# Reading an Interface: A Minibinder on an Acetyltransferase

The target is a GCN5-related N-acetyltransferase from Bacillales, a member of a family that moves acetyl groups from acetyl-CoA onto other molecules. The binder is a 73-residue minibinder.

Target sequence: MYIRTAVEADAEGIASVHVNSWKTTYRGIVEDAYLNSLSVSEREERWRWKIGNLRDDEELLVVADDQGTIYGFLTYGREREDKLPHEGEVYAVYLLKEIQGQGWGRRLFARMKEFLRSKGFTSLMVWVLEGNSALAFYQRMGGREIKRKEIEIGGKTYTEFALKWDSIEQLP

Starting binder sequence: MIEFNGKKYTLYEAYELIVDVEEKNPGKKEEYKELEYQIFAKLDNLPGVRFDLFMSKKDIRKYAKKVDEKEKQ

Predicted starting complex, target first:
Amino acid sequence: MYIRTAVEADAEGIASVHVNSWKTTYRGIVEDAYLNSLSVSEREERWRWKIGNLRDDEELLVVADDQGTIYGFLTYGREREDKLPHEGEVYAVYLLKEIQGQGWGRRLFARMKEFLRSKGFTSLMVWVLEGNSALAFYQRMGGREIKRKEIEIGGKTYTEFALKWDSIEQLP
Amino acid sequence: MIEFNGKKYTLYEAYELIVDVEEKNPGKKEEYKELEYQIFAKLDNLPGVRFDLFMSKKDIRKYAKKVDEKEKQ
Repeated sequence: MYIRTAVEADAEGIASVHVNSWKTTYRGIVEDAYLNSLSVSEREERWRWKIGNLRDDEELLVVADDQGTIYGFLTYGREREDKLPHEGEVYAVYLLKEIQGQGWGRRLFARMKEFLRSKGFTSLMVWVLEGNSALAFYQRMGGREIKRKEIEIGGKTYTEFALKWDSIEQLP
Repeated sequence: MIEFNGKKYTLYEAYELIVDVEEKNPGKKEEYKELEYQIFAKLDNLPGVRFDLFMSKKDIRKYAKKVDEKEKQ
């Protein structure tokens, strides 16, 4: 397996990882009925559009094999809510369980760090849903909680935490 | 405004059309693919809209109205 930029043919694989990762990551946090309603085919169309419409300051990386099977993805770019200058945002990172704990997340973040630096970003943030175990992972990498907000998912309200790195050089 | 098949729609109207097709005539969804992509483009540029989230129809309607109000200034 290796890391590469996404191409349009990856849209289905990315959508599959995205939907399946939500069903596993948010089990016991987000309502099961809502998770069961998520559609790979609907998500595939959104990813296909996004891959064809990435901004110059935005990137989508996949972990893929030689057969084009997608095992994980990371996407990032400029901070989206307040559009803060020079601040990047991790939009999504999901790895299938079978490739977790093998250093792929660290390798993806190293590629992200180089891209963000090349585009003039100096800081980074991420939104993390309450109960997501990734919160501890981000905090161990030096991410610091800076704010919270409420988000509605499937008609129910949850807390999301914004974590920030004041300098992208803090990343591995 | 979004143009589709010679007609102009607000973003809210365009989204309602997609929802209606999905509910009443799902076999015709492919005919509305370009309209759906125009909706994605409009939403992707909004502050606070996160393309990677599974947003509800209620949320999308809320953001669509904000876009439409801004464009009518």

Nothing here was measured at the bench: a structure prediction model supplies the poses, and its own confidence in the interface decides how each effect is called.

The target site mixes three features. Helices offer a broad aromatic surface, including W22, W47 and W49. Basic residues surround it: R43, R46, K50, R55, R80 and K83. Acids are scattered among them, notably E45, E152 and E160. The binder meets this surface with its second helix (K33 to N45) and the loop that follows (P47 to about S56), while its third helix sits at the edge.

In every problem below, the substituted residue belongs to the binder and the residues it touches belong to the target. Each variant is compared with the parent sequence, meaning the best design so far.

## Y37L with P47Q

Problem: On helix 2, Y37 hydrogen-bonds to E45 and rests against W49. In the loop, P47 lies against K83. Relative to the parent sequence, would Y37L plus P47Q be expected to raise or lower binding to the target?

Solution: Lower it, most likely, and by a large margin. The model no longer finds a placement it trusts, so there are no new contacts to read. Leucine cannot make tyrosine's side-chain hydrogen bond, which may contribute, but the pair cannot be separated. The parent sequence stays.

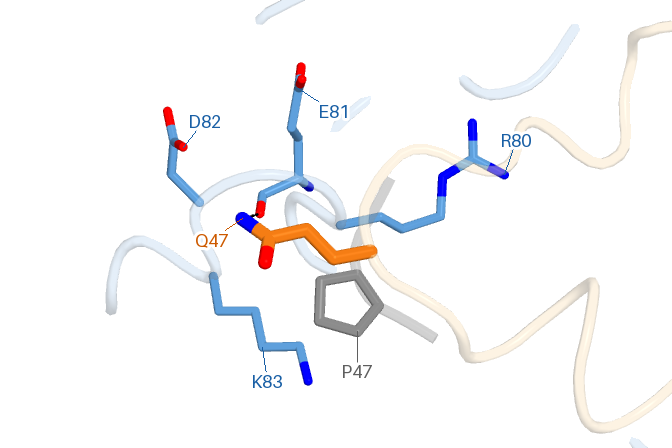
Close-up of P47Q with target residues R80, E81, D82 and K83; the old side chain is gray, the new one orange and the target blue. Only one of the repeated predictions is pictured each time, with dashes for its possible hydrogen bonds; only those that persist from model to model count as bonds in the text.

## D44S with D52N

Problem: D44, on helix 2, forms salt bridges with K50 and R55 and touches W49. D52, in the loop, pairs with R80, touches Y91, and hydrogen-bonds to H18 through its backbone. Does the D44S, D52N variant still hold onto the target as well as before?

Solution: No, it is predicted to hold on far less well, with no reliable pose. Both substitutions remove a negative charge that faces basic target residues, a likely reason for the drop, though the shares are unknown. The parent sequence is kept.

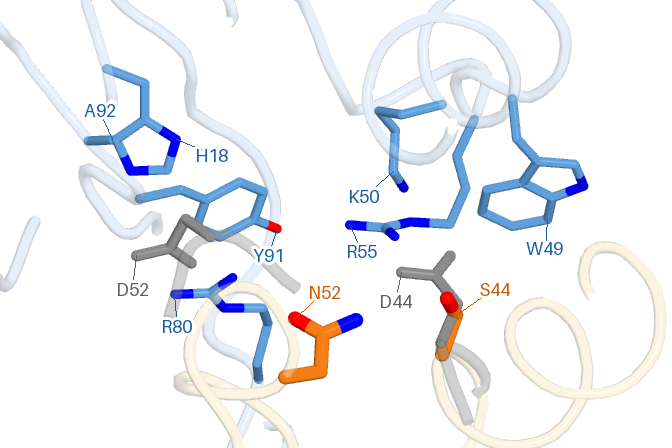
Close-up of D52N and D44S, laid onto the earlier design's pose, with target residues H18, W49, K50, R55, R80, Y91 and A92.

## F40V with D52S

Problem: F40, on helix 2, covers R46 and W49. D52 again brings its salt bridge to R80. Would the F40V, D52S variant be preferred over the parent sequence for engaging the target?

Solution: No, the parent is predicted to bind much better. The variant's position on the target is too uncertain to interpret. It gives up both an aromatic ring and an acid, and either loss could plausibly matter. The parent sequence remains.

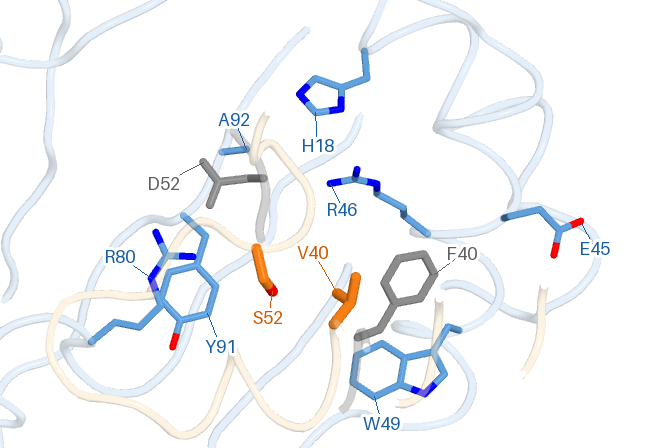
Close-up of D52S and F40V, laid onto the earlier design's pose, with target residues H18, E45, R46, W49, R80, Y91 and A92.

## D52Q

Problem: Here D52 changes alone. Glutamine is polar and a little longer, but uncharged. Relative to the parent sequence, would D52Q be expected to raise or lower binding to the target?

Solution: Lower it, most likely, and plainly so. Q52 keeps only a backbone hydrogen bond, now to R46, and the contacts with H18, R80 and Y91 vanish. Nearby, N45, P47 and G48 also lose their contacts with K83 and R80. The likely reason is the missing negative charge opposite R80. The parent sequence stays.

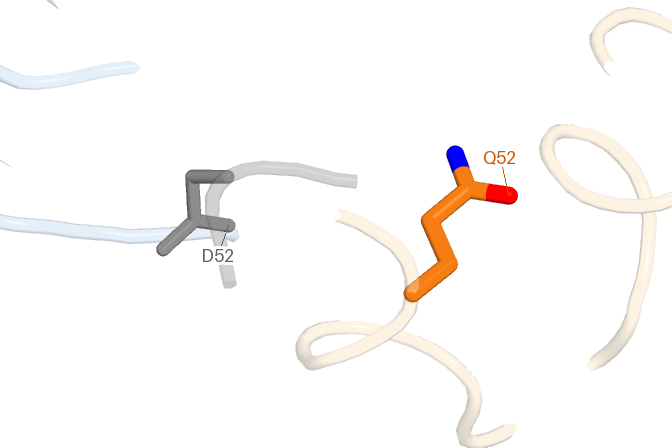
Close-up of D52Q with the old binder laid onto the new pose; no target residue is close enough to be drawn.

## R50E

Problem: The loop residue R50 forms a salt bridge with E160 and lies against R80 and W127, despite having basic R80 and K149 nearby. Does the R50E variant still hold onto the target as well as before?

Solution: No, it is predicted to hold on less well. E50 pairs with K149 and touches I151, but now sits near E160, acid beside acid. Y37 also loses its hydrogen bond to E45. Reversing the charge probably costs more at E160 than it earns at K149. The parent sequence is retained.

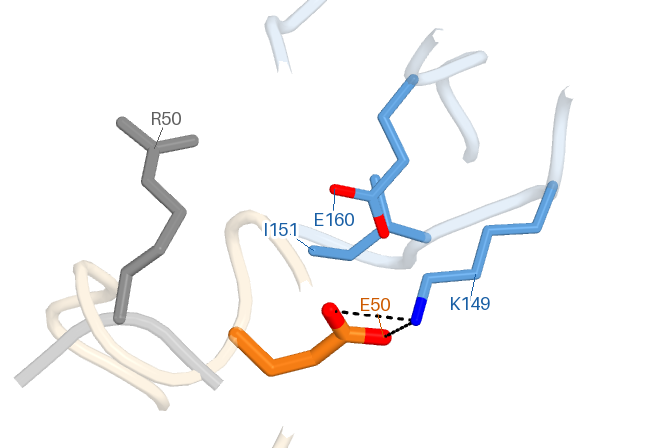
Close-up of R50E with the old binder laid onto the new pose and target residues K149, I151 and E160.

## G48A

Problem: G48 has no side chain, and its backbone hydrogen-bonds to the backbone of R80. Alanine adds a single methyl group. Would the G48A variant be preferred over the parent sequence for engaging the target?

Solution: No, the parent is predicted to bind better. A48 makes no lasting contact, and the link to R80 is gone. D44 also loses its salt bridge with R55. The added methyl may be poorly tolerated where the two backbones meet. The parent sequence stands.

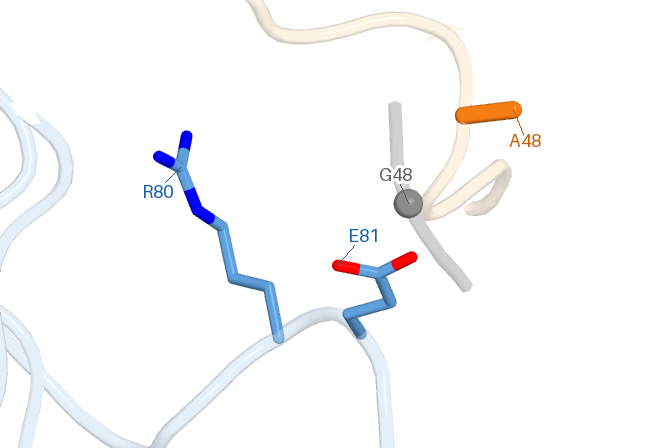
Close-up of G48A with target residues R80 and E81.

## F51Y with L53E

Problem: F51 lies against R46, W49 and K50, and its backbone hydrogen-bonds to R43. L53 contributes only a backbone hydrogen bond to R43. Relative to the parent sequence, would F51Y plus L53E be expected to raise or lower binding to the target?

Solution: Lower it, most likely, and by a lot. No dependable pose emerges. One substitution adds a hydroxyl to a buried-looking ring and the other puts an acid in place of a greasy side chain, but nothing shows which is at fault. The parent sequence carries on.

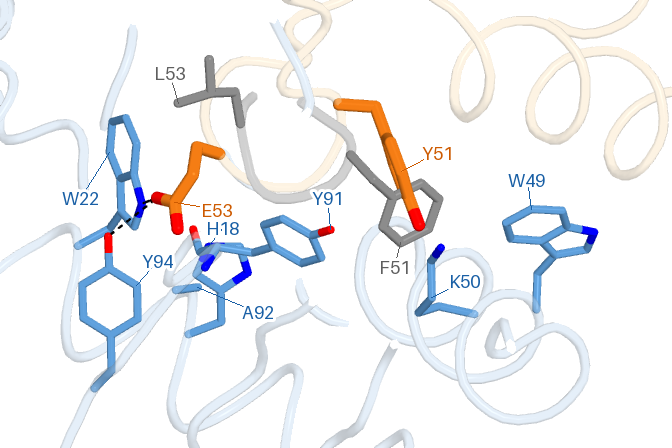
Close-up of L53E and F51Y with target residues H18, W22, W49, K50, Y91, A92 and Y94.

## F40I with D52L

Problem: F40 covers R46 and W49, and D52 pairs with R80. Both positions now receive aliphatic side chains. Does the F40I, D52L variant still hold onto the target as well as before?

Solution: No, it is predicted to hold on far less well, and its pose cannot be trusted. Leucine cannot replace the charge opposite R80, which probably hurts, but the F40 change may share the blame. The parent sequence stays.

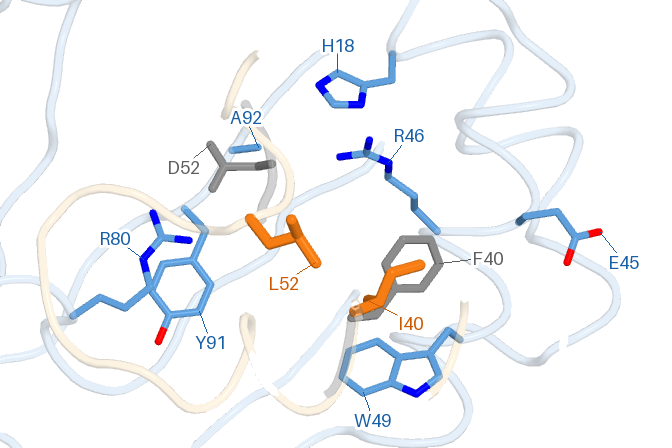
Close-up of D52L and F40I, laid onto the earlier design's pose, with target residues H18, E45, R46, W49, R80, Y91 and A92.

## P47D

Problem: P47 begins the loop and lies against K83. Aspartate would place an acid near that lysine. Would the P47D variant be preferred over the parent sequence for engaging the target?

Solution: No, the parent is predicted to bind far better; the variant yields no convincing pose. Charge alone would suggest the opposite, so the contacts do not explain the result. Losing proline's stiffness in the loop is one possible cause. The parent sequence is unchanged.

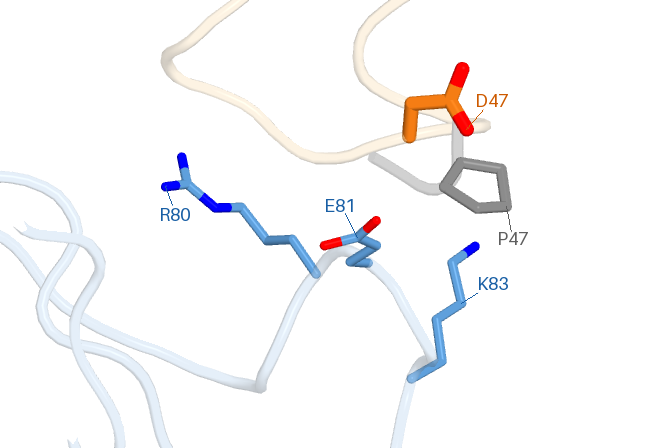
Close-up of P47D, laid onto the earlier design's pose, with target residues R80, E81 and K83.

## F40L with D59I

Problem: F40 covers R46 and W49. D59, on helix 3, sits near E152, an acid facing an acid. Relative to the parent sequence, would F40L plus D59I be expected to raise or lower binding to the target?

Solution: Lower it, most likely, and strongly. The interface is again unresolved. Removing D59's charge should ease repulsion, so losing the ring at F40 is the likelier problem, though the pair does not prove it. The parent sequence holds.

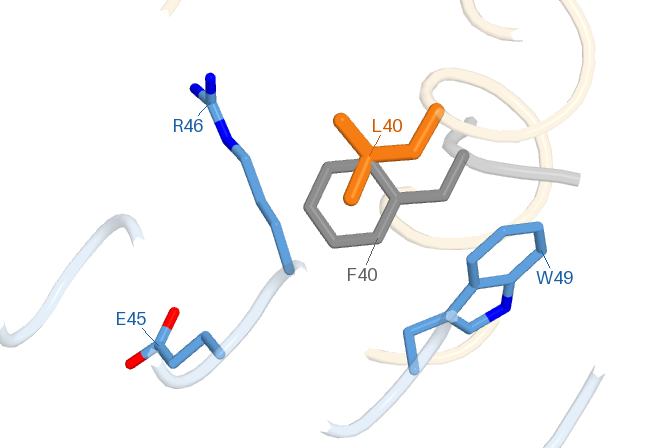
Close-up of F40L with target residues E45, R46 and W49.

## L53D

Problem: L53 touches the target only through its backbone hydrogen bond to R43. Aspartate is shorter and negatively charged. Does the L53D variant still hold onto the target as well as before?

Solution: Yes, and even better, by prediction. D53 keeps the backbone bond to R43. Elsewhere, F40 gains contact with E45 and D52 with W47, while N45 and P47 lose K83. A short acid may suit this largely basic surroundings, but the contacts explain little. L53D is carried forward as the new parent sequence.

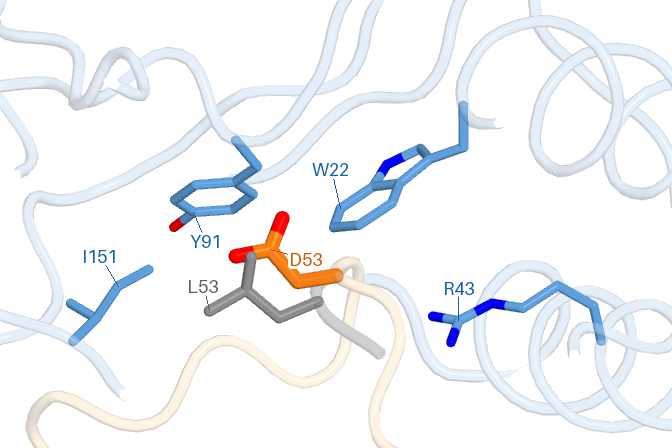
Close-up of L53D with target residues W22, R43, Y91 and I151.

## V49Y

Problem: V49 sits in the loop without a lasting target contact. Tyrosine is much larger and aromatic. Would the V49Y variant be preferred over the parent sequence for engaging the target?

Solution: Yes, it is predicted to bind better. Y49 makes slight contact with R46 and R80, P47 regains K83, and F51 regains K50. M55 loses a backbone hydrogen bond to R46. A broad ring probably suits the space between these basic side chains better than valine does. V49Y joins L53D in the parent sequence.

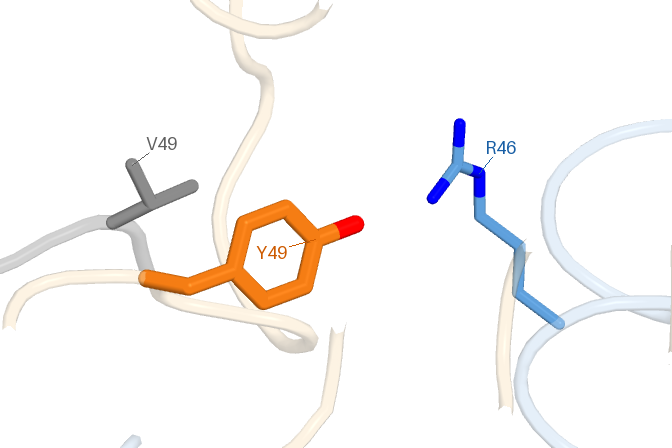
Close-up of V49Y with target residue R46.

## D52E with M55P

Problem: D52 pairs with R80, touches W47 and Y91, and holds H18 through its backbone. M55, farther along the loop, has no lasting contact. Relative to the parent sequence, would D52E plus M55P be expected to raise or lower binding to the target?

Solution: Raise it, most likely. E52 keeps every one of those contacts and adds A92, while P55 only grazes Y34. D44 gains a salt bridge with R46, though D53 loses its backbone bond to R43. Glutamate's extra length with the same charge may help, but the proline could contribute too. Both substitutions are carried forward.

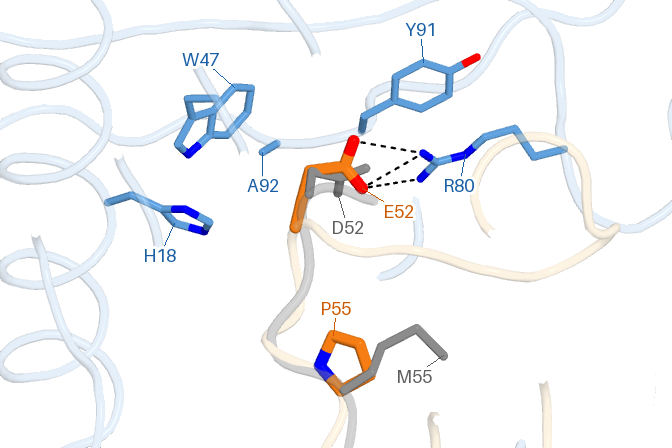
Close-up of D52E and M55P with target residues H18, W47, R80, Y91 and A92.

## D59E

Problem: D59 sits near the target's E152. Glutamate is longer but carries the same charge. Does the D59E variant still hold onto the target as well as before?

Solution: Yes, just as well, by prediction. E59 remains near E152 and no other contact shifts, probably because the charge is unchanged. With no gain, the parent sequence stays.

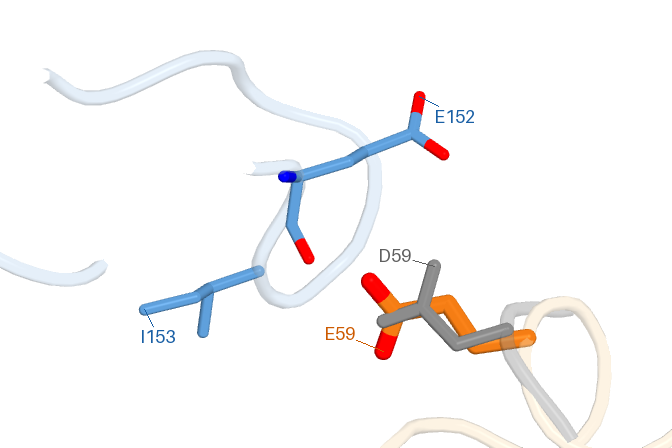
Close-up of D59E with target residues E152 and I153.

## F54I with D59E

Problem: F54 fills a pocket formed by H18, V19, W22, L38 and R43, with a backbone hydrogen bond to Y34. D59 sits near E152. Would the F54I, D59E variant be preferred over the parent sequence for engaging the target?

Solution: No, the parent is predicted to bind better. I54 keeps most of the pocket but loses V19, and E59 stays near E152. The smaller side chain may fill the pocket less well, yet so modest a change does not fully explain the drop. The parent sequence is kept.

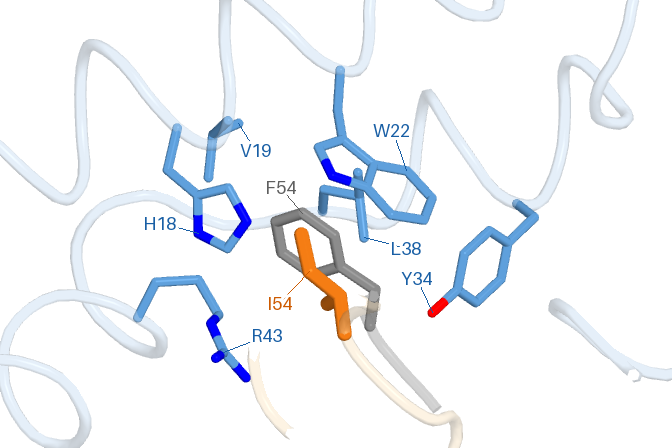
Close-up of F54I, from the variant that also carries D59E, with target residues H18, V19, W22, Y34, L38 and R43.

## F54I

Problem: The same pocket residue now changes alone, with D59 left in place. Relative to the parent sequence, would F54I be expected to raise or lower binding to the target?

Solution: Neither; it would likely leave binding about unchanged. V19 is lost again, but R50 gains a salt bridge with E89, which may compensate. Why F54I does worse alongside D59E, itself neutral alone, remains unexplained. The parent sequence is not replaced.

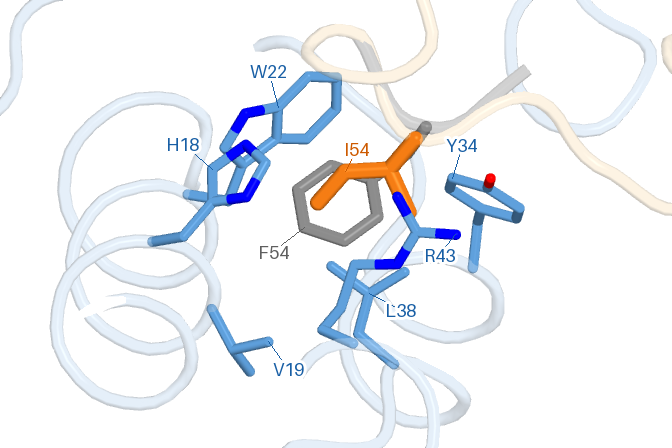
Close-up of F54I alone with target residues H18, V19, W22, Y34, L38 and R43.

## The final design

The overall best design carries V49Y, D52E, L53D and M55P, and is predicted to be far better than the starting binder.

Final binder sequence: MIEFNGKKYTLYEAYELIVDVEEKNPGKKEEYKELEYQIFAKLDNLPGYRFEDFPSKKDIRKYAKKVDEKEKQ

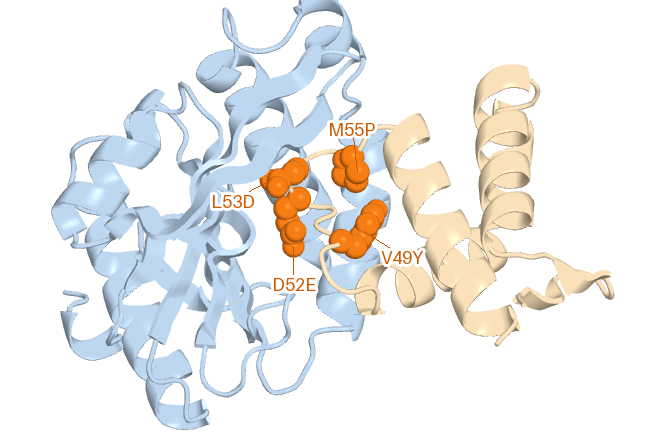
The whole final complex, with the target pale blue, the binder pale orange and the side chains that differ from the start as orange spheres.

## What this target wants from a binder

The predictions favor an acid at position 52, opposite the target's R80. Glutamine alone is worse, every uncharged replacement sits in a losing variant, and glutamate appears in a winning pair. They also favor arginine at 50, facing E160, and glycine at 48, beside R80's backbone.

At 40, keep phenylalanine against R46 and W49: valine, isoleucine and leucine all appear in poor variants, though never alone. Y37 and D44 also look worth keeping, on similarly shared evidence. Proline at 47 is favored over aspartate, and probably over glutamine.

A large aromatic suits 49, near R46 and R80. Aspartate suits 53, but glutamate there is untested apart from F51Y. Proline at 55 is acceptable alongside E52, its own effect unknown. Position 54 needs a bulky hydrophobic side chain, with phenylalanine the safer choice, and position 59 tolerates either acid.

Above all, avoid removing or reversing charges that already have partners on the target, and avoid trimming the aromatic side chains that cover its tryptophans.